The target is a DUF1877 domain-containing protein from the bacterial family Streptomycetaceae, or possibly one domain of it. Its binding site spans strands bearing tryptophans and other hydrophobic side chains, loops rich in acidic residues, and part of a helix.

Target sequence: MSLNVDTFIYEANGKWTLLEDPDDDYNKTRAGFESARQKLWGSAAVQALGAHFFPRLDGDNLQVEPGEIDDFLAECGAIRPHLDQLGEVSGYGTEYVTKCFNNIVAASVRAKAEGGGVIVW

The starting design is a helical minibinder of 81 residues: SEVERIEAEIEKQTTDFDRRLKNAVDALQNHLERVRAAGPGAERDPKVQRITQKFKDKVADTPGARAETLAELYAQKEAAQ

All structures and outcomes here are computed, so each verdict rests on a prediction rather than a lab measurement. Each step makes one substitution in the parent sequence, meaning the best binder so far.

The first step puts glutamine in place of Arg19, on the binder's first helix, where the arginine forms a salt bridge with the target's Asp60. Predicted binding is about the same, and the parent sequence stands. Gln19 has no lasting contact with the target, which suggests the salt bridge adds little.

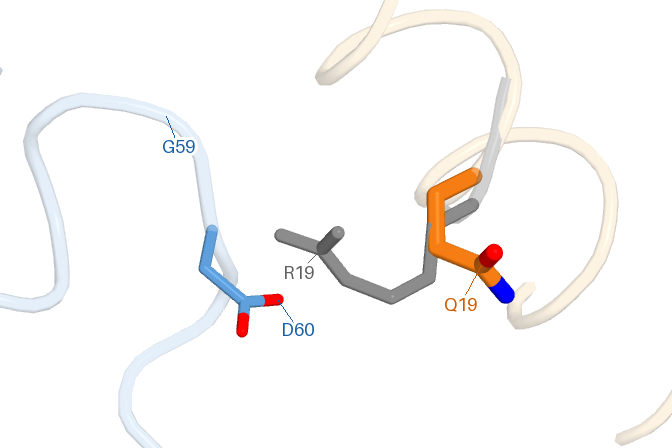
Glutamine (orange) in place of Arg19 (gray), with the target's Gly59 and Asp60 in blue. The close-ups each come from a single predicted structure, whose polar contacts are dashed; a bond that most other predictions lack is treated as absent in the text.

Next comes alanine in place of Glu4, early in the first helix and without a regular partner on the target. The prediction hardly moves. Alanine stays out of the interface too, and Glu4 is retained.

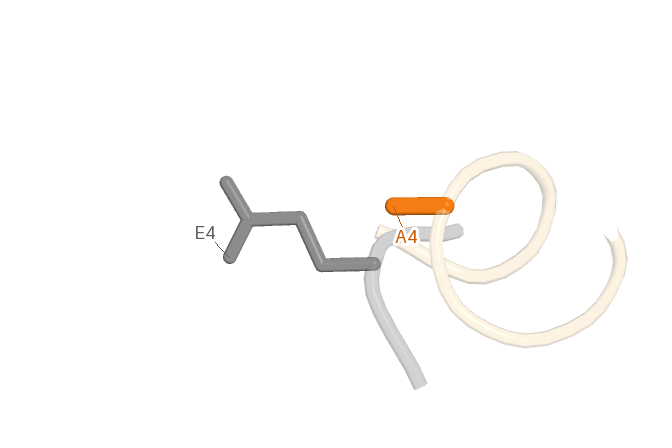
Alanine in place of Glu4, with no target residue near enough to show.

On the third helix, arginine goes in place of Lys54, which pairs with the target's Asp6 and Asp21 and rests against Leu18. Modelled binding is essentially unchanged, so lysine stays. Arginine keeps the target's Asp6 and Leu18, loses Asp21, and reaches Asn4 and Thr29, while the binder's Arg50 gains a salt bridge to the target's Asp24. These gains and losses may cancel.

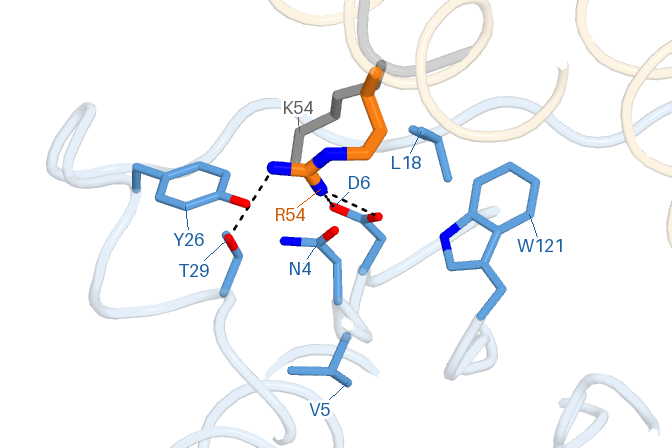
Arginine in place of Lys54, with target residues including Asn4, Asp6, Leu18 and Thr29.

Threonine in place of Lys12 changes a first-helix residue that hydrogen-bonds to the backbone of the target's Asp58. The variant is predicted to bind about as well as the parent sequence and is not carried forward. Thr12 has no consistent partner, and the binder's Gln13 also lets go of Asp58. A new salt bridge from the binder's Arg50 to the target's Asp24 may compensate.

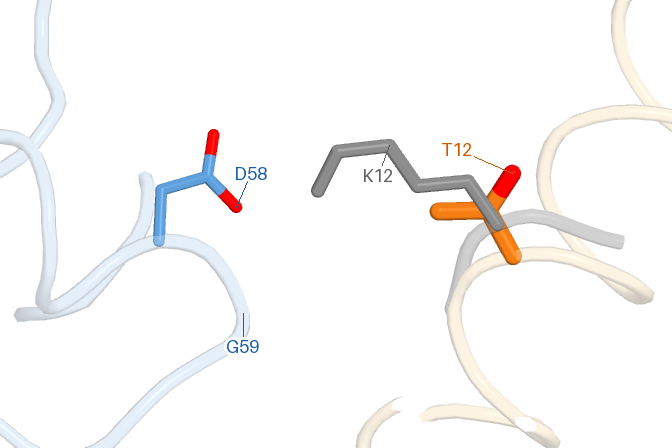
Threonine in place of Lys12, beside the target's Asp58 and Gly59.

Farther along that helix, leucine goes in place of Arg34. The arginine forms a salt bridge with the target's Glu11 and hydrogen bonds with Thr17 and the Trp16 backbone. This substitution is predicted to boost binding, and Leu34 joins the parent sequence. Leucine simply lies against the target's Glu11 and Thr17, but other binder residues gain contacts: His31 hydrogen-bonds to the target's Thr17, Glu33 pairs with its Lys15, and Ile51 touches its Glu20. The benefit may come from how the surrounding interface settles more than from leucine itself.

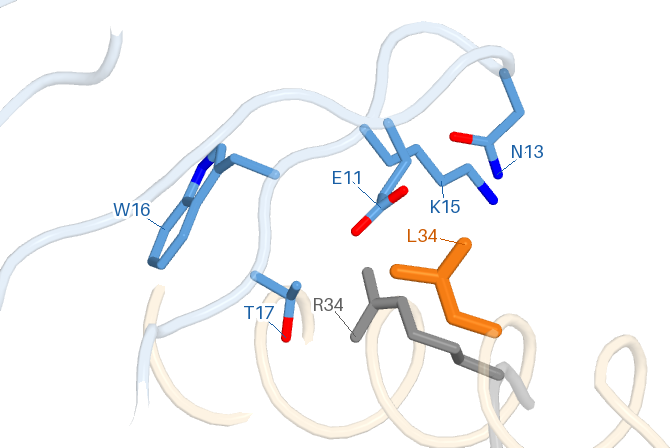
Leucine in place of Arg34, with the target's Glu11, Asn13, Lys15, Trp16 and Thr17.

The next step puts phenylalanine in place of Asn23, a residue midway along the first helix with no persistent target contact. The design is predicted to bind far more tightly, so the parent sequence now carries both Phe23 and Leu34. The ring nestles against the target's Trp16, Ile119 and Trp121, probably covering a hydrophobic patch that the small, polar asparagine left unused. Elsewhere, the binder's Leu34 shifts from the target's Thr17 to Lys15, and the binder's Lys58 stops leaning on the target's Asn4.

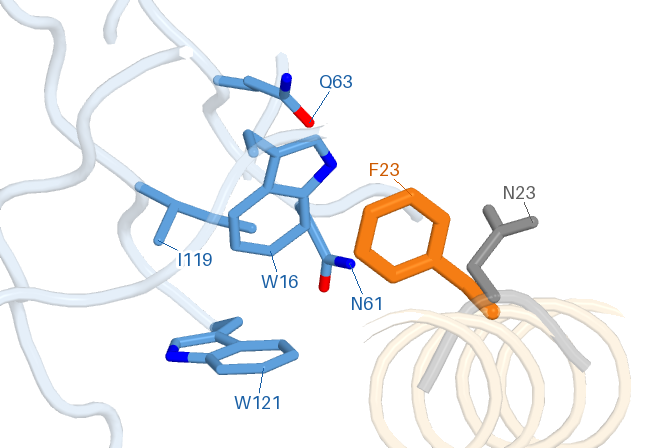
Phenylalanine in place of Asn23, with target residues including Trp16, Ile119 and Trp121.

Glutamine in place of Glu43 removes a charge from the second helix, at a position that does not engage the target. Expected binding stays level, and glutamate remains. Gln43 finds no partner either.

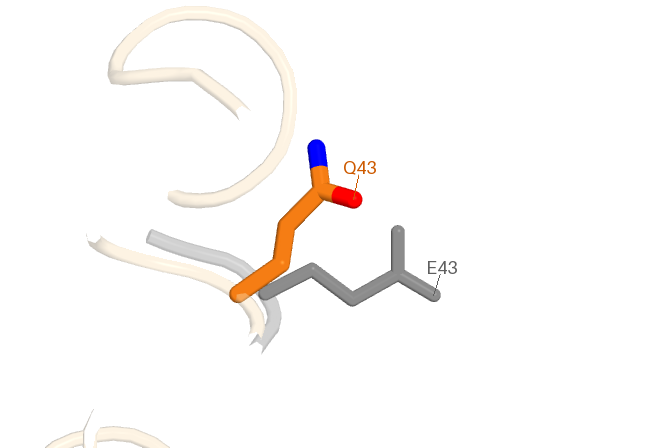
Glutamine in place of Glu43, with no target residue within drawing range.

Glutamate in place of Gln76 adds a charge late in the third helix, also outside the interface. There is no appreciable change in the prediction, presumably because glutamate is just as uninvolved. The parent sequence keeps Gln76.

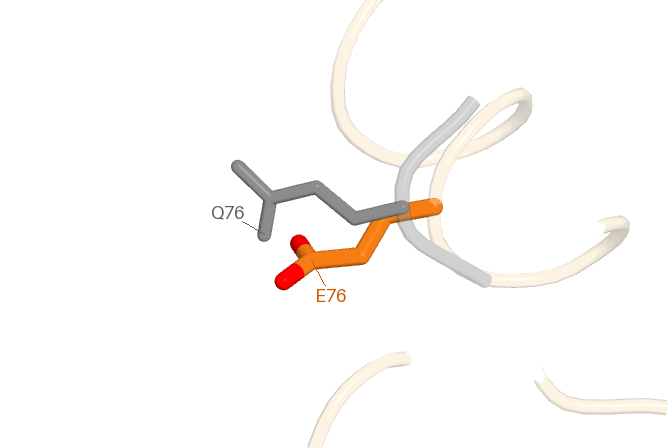
Glutamate in place of Gln76, with no target residue close enough to appear.

Arginine in place of Lys54 returns, now alongside Phe23 and Leu34, with the lysine still contacting the target's Asp6, Asp21 and Leu18. Computed binding is again similar, and lysine stays. Arginine holds the Asp6 salt bridge and touches the target's Asn4 and Leu18, so either long, positive side chain seems to serve.

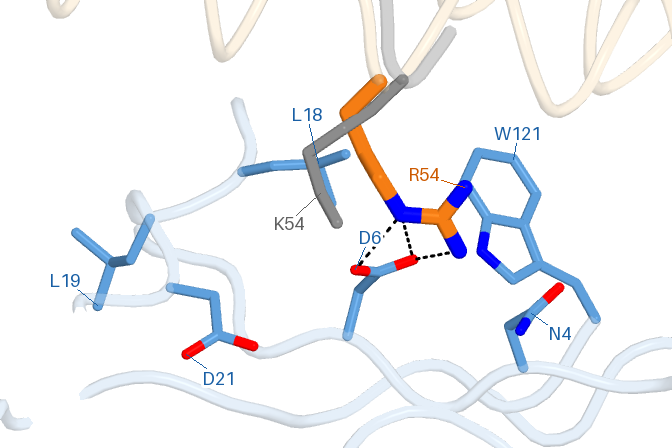
Arginine in place of Lys54, with target residues including Asn4, Asp6, Leu18 and Asp21.

Asparagine then goes in place of Leu34, which sits against the target's Lys15. The variant is predicted to bind comparably, leaving leucine in the parent sequence. Asn34 only grazes the target's Glu11, Asn13 and Lys15, and the binder's His31 loses its hydrogen bond to the target's Thr17. Neither that bond nor a hydrophobic residue here appears essential.

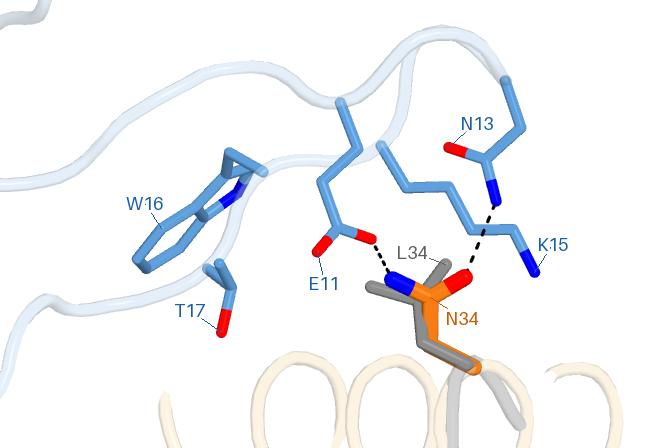
Asparagine in place of Leu34, with target residues including Glu11, Asn13 and Lys15.

Tyrosine in place of Leu34 brings an aromatic ring to the same spot by the target's Lys15. This too is neutral for predicted binding and is not kept. Tyrosine leans on the target's Glu11, while the binder's His31 and Glu33 lose their polar links to the target. Since three quite different residues fare alike, the earlier gain may owe most to removing arginine, perhaps because its charge sat near that of Lys15.

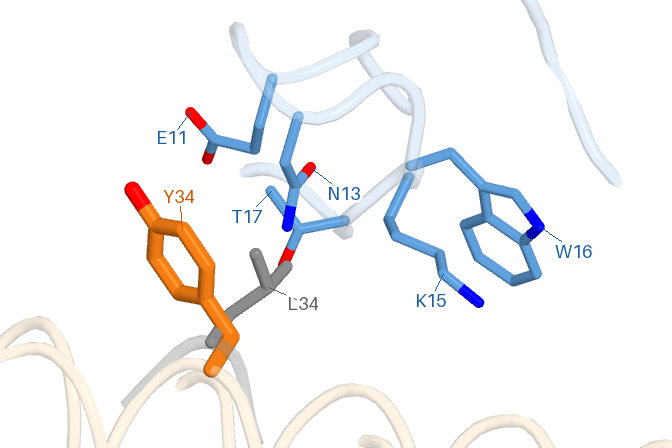
Tyrosine in place of Leu34, with target residues including Glu11, Lys15 and Thr17.

Also on the first helix, alanine goes in place of Arg20. The arginine forms a salt bridge with the target's Glu34, hydrogen-bonds to the Gly59 backbone, and lies along Asp60, Asn61 and the similarly charged Arg37. The substitution is predicted to diminish binding and is dropped. Alanine keeps none of these contacts, and the binder's Phe17 parts from Glu34, although its Ala27 now meets the target's Trp121. Arginine's reach across the target's helix and loop likely outweighs any repulsion from Arg37.

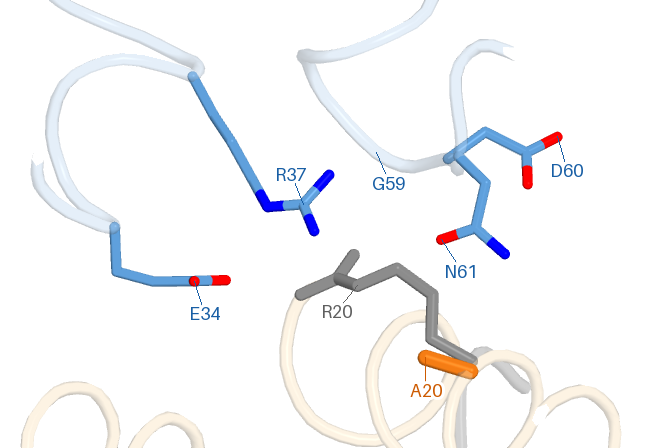
Alanine in place of Arg20, with the target's Glu34, Arg37, Gly59, Asp60 and Asn61.

Tyrosine in place of Phe55 adds a hydroxyl to a third-helix ring seated against the target's Trp16, Leu18 and Trp121. Modelled binding holds steady, and Phe55 stays. Tyrosine keeps Leu18 and hydrogen-bonds to its backbone and to the target's Thr17, but gives up the tryptophans. It looks like an even trade of hydrophobic contact for polar bonds.

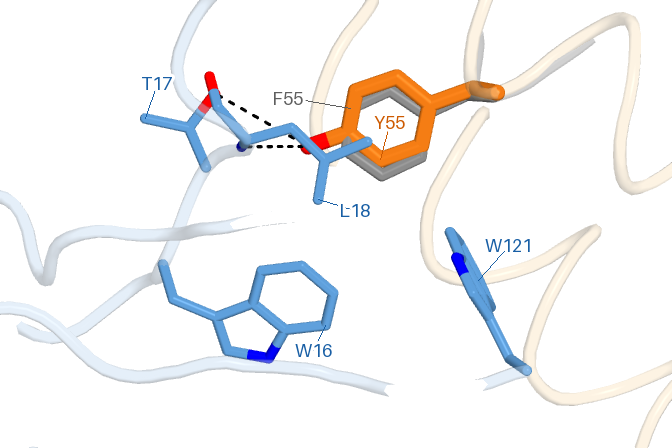
Tyrosine in place of Phe55, with the target's Trp16, Thr17, Leu18 and Trp121.

Next is leucine in place of Phe23, the ring that meets the target's Trp16, Ile119 and Trp121. This design is predicted to bind more weakly, so phenylalanine remains. Leu23 misses that patch and merely brushes the target's Asn61. Being hydrophobic is apparently not enough here, and the ring's reach and flat face probably matter.

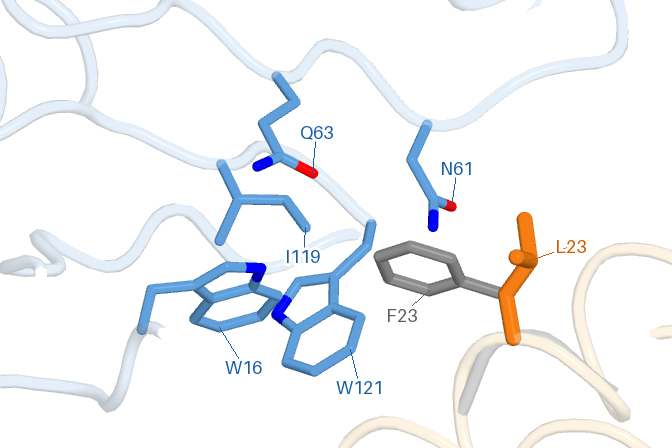
Leucine in place of Phe23, with target residues including Trp16, Asn61, Ile119 and Trp121.

Glutamate in place of Lys47 reverses the charge of a third-helix residue lying against the target's Glu20. Predicted binding falls, and the parent sequence keeps lysine. Glu47 still touches Glu20, which brings negative charges together and makes repulsion the likely cause.

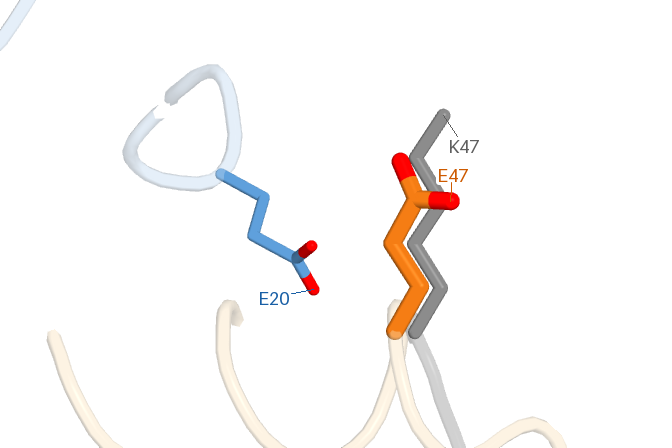
Glutamate in place of Lys47, next to the target's Glu20.

Later in the third helix, tyrosine goes in place of Lys58, which runs along the target's Trp121 and hydrogen-bonds to its backbone. The change is predicted to diminish binding and is set aside. Tyrosine does hydrogen-bond to the target's Asp6, Trp121 and Asn4 backbone, but the binder's Arg20 loses its bond to the target's Gly59. Lysine's positive charge may suit this spot better, since Trp121 ends the modelled chain and would carry a negative carboxylate.

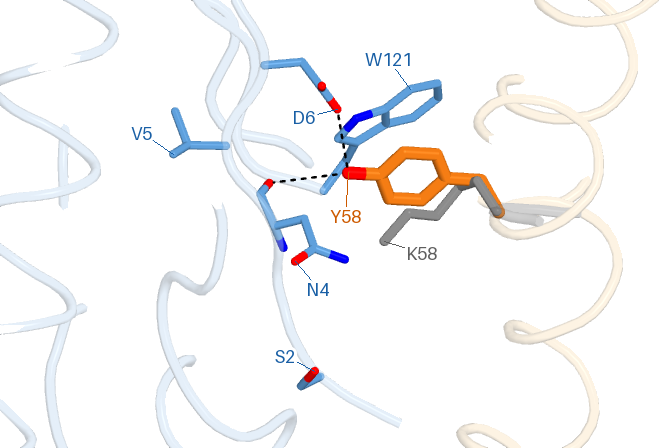
Tyrosine in place of Lys58, with target residues including Asn4, Asp6 and Trp121.

Back on the first helix, tyrosine goes in place of Lys12, which in the current parent sequence forms a salt bridge with the target's Asp58. The variant is predicted to bind far more weakly and is discarded. Tyr12 rests on the target's Gly59 instead, the binder's Arg20 loses its hydrogen bond to that glycine, and its Leu34 leaves the target's Lys15. Threonine was tolerated here in the starting design, so a bulky ring crowding the loop may matter more than the missing charge.

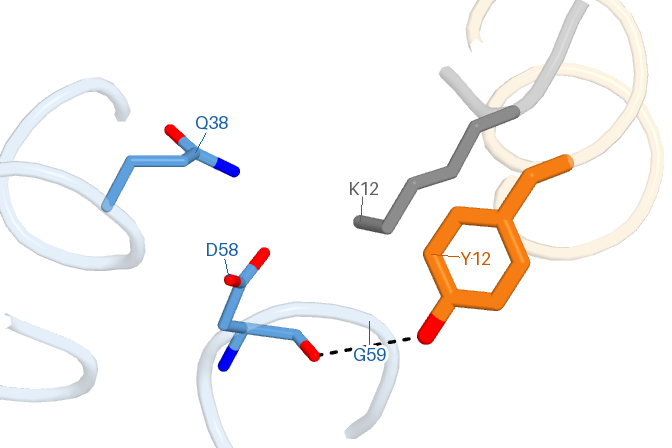
Tyrosine in place of Lys12, with the target's Gln38, Asp58 and Gly59.

Glutamate in place of Arg19 alters a residue that now bonds to the target's Gly59 backbone as well as Asp60. The prediction is much the same, and arginine stays. Glu19 makes no stable contact. As with glutamine, the position appears dispensable despite its attractive-looking salt bridge.

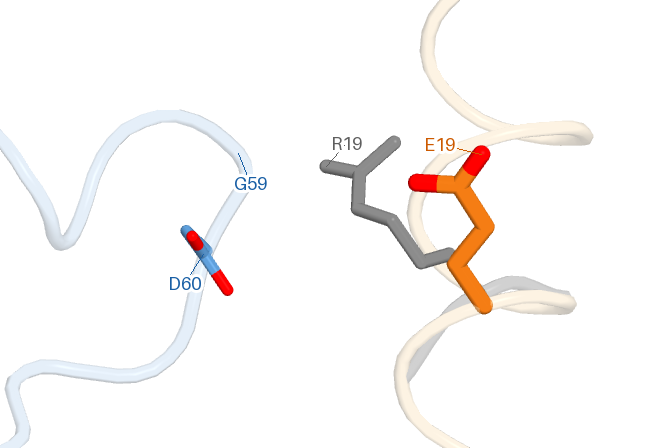
Glutamate in place of Arg19, near the target's Gly59 and Asp60.

Leucine in place of Lys58 revisits the residue that contacts the target's Trp121 and bonds to its backbone. It is predicted to diminish binding sharply, so lysine is retained. Leucine still touches Trp121, but its side chain cannot hydrogen-bond. The binder's Arg20 also loses the target's Gly59 and Asn61, and its His31 loses the target's Thr17. Together with the tyrosine result, this suggests that lysine's charged tip helps seat the binder.

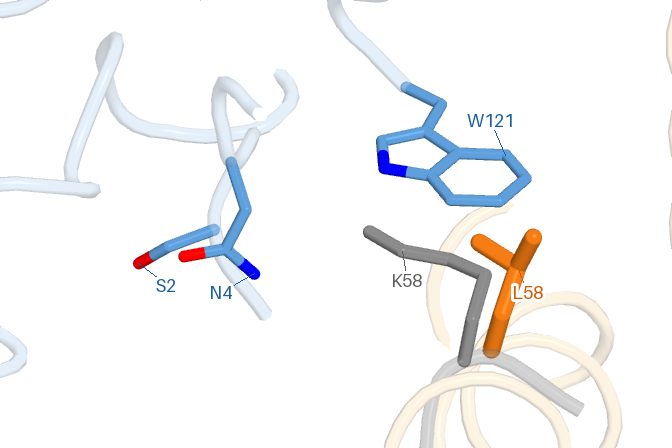
Leucine in place of Lys58, with the target's Ser2, Asn4 and Trp121.

The best design overall has phenylalanine in place of Asn23 and leucine in place of Arg34. It is predicted to bind far more tightly than the starting design, and its interface is modelled with confidence.

Final sequence: SEVERIEAEIEKQTTDFDRRLKFAVDALQNHLELVRAAGPGAERDPKVQRITQKFKDKVADTPGARAETLAELYAQKEAAQ

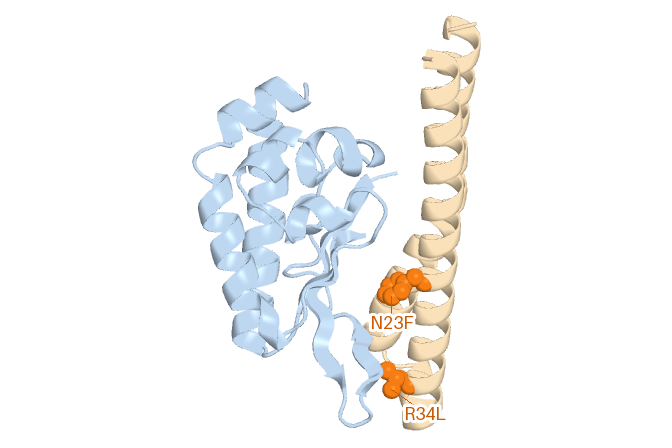
The final complex, with the target in pale blue, the binder in pale orange, and the binder's Phe23 and Leu34 as orange spheres.

For this target, the predictions favor an aromatic center flanked by well-placed positive charges. Binder position 23 does best with phenylalanine, which reaches the target's Trp16, Ile119 and Trp121, while position 55 accepts phenylalanine or tyrosine. Around them, the predictions support keeping the binder's Arg20 by the target's Glu34 and Gly59, Lys47 by the target's Glu20, and Lys58 by the target's Trp121. Either lysine or arginine serves at binder position 54. At position 34, leucine improves on arginine, and asparagine and tyrosine do about as well as leucine. Position 19 and the noncontacting positions 4, 43 and 76 seem indifferent to the substitutions tried.

The predictions disfavor a smaller side chain at binder position 23, alanine at 20, a negative charge at 47, an uncharged replacement at 58, and a bulky ring at 12.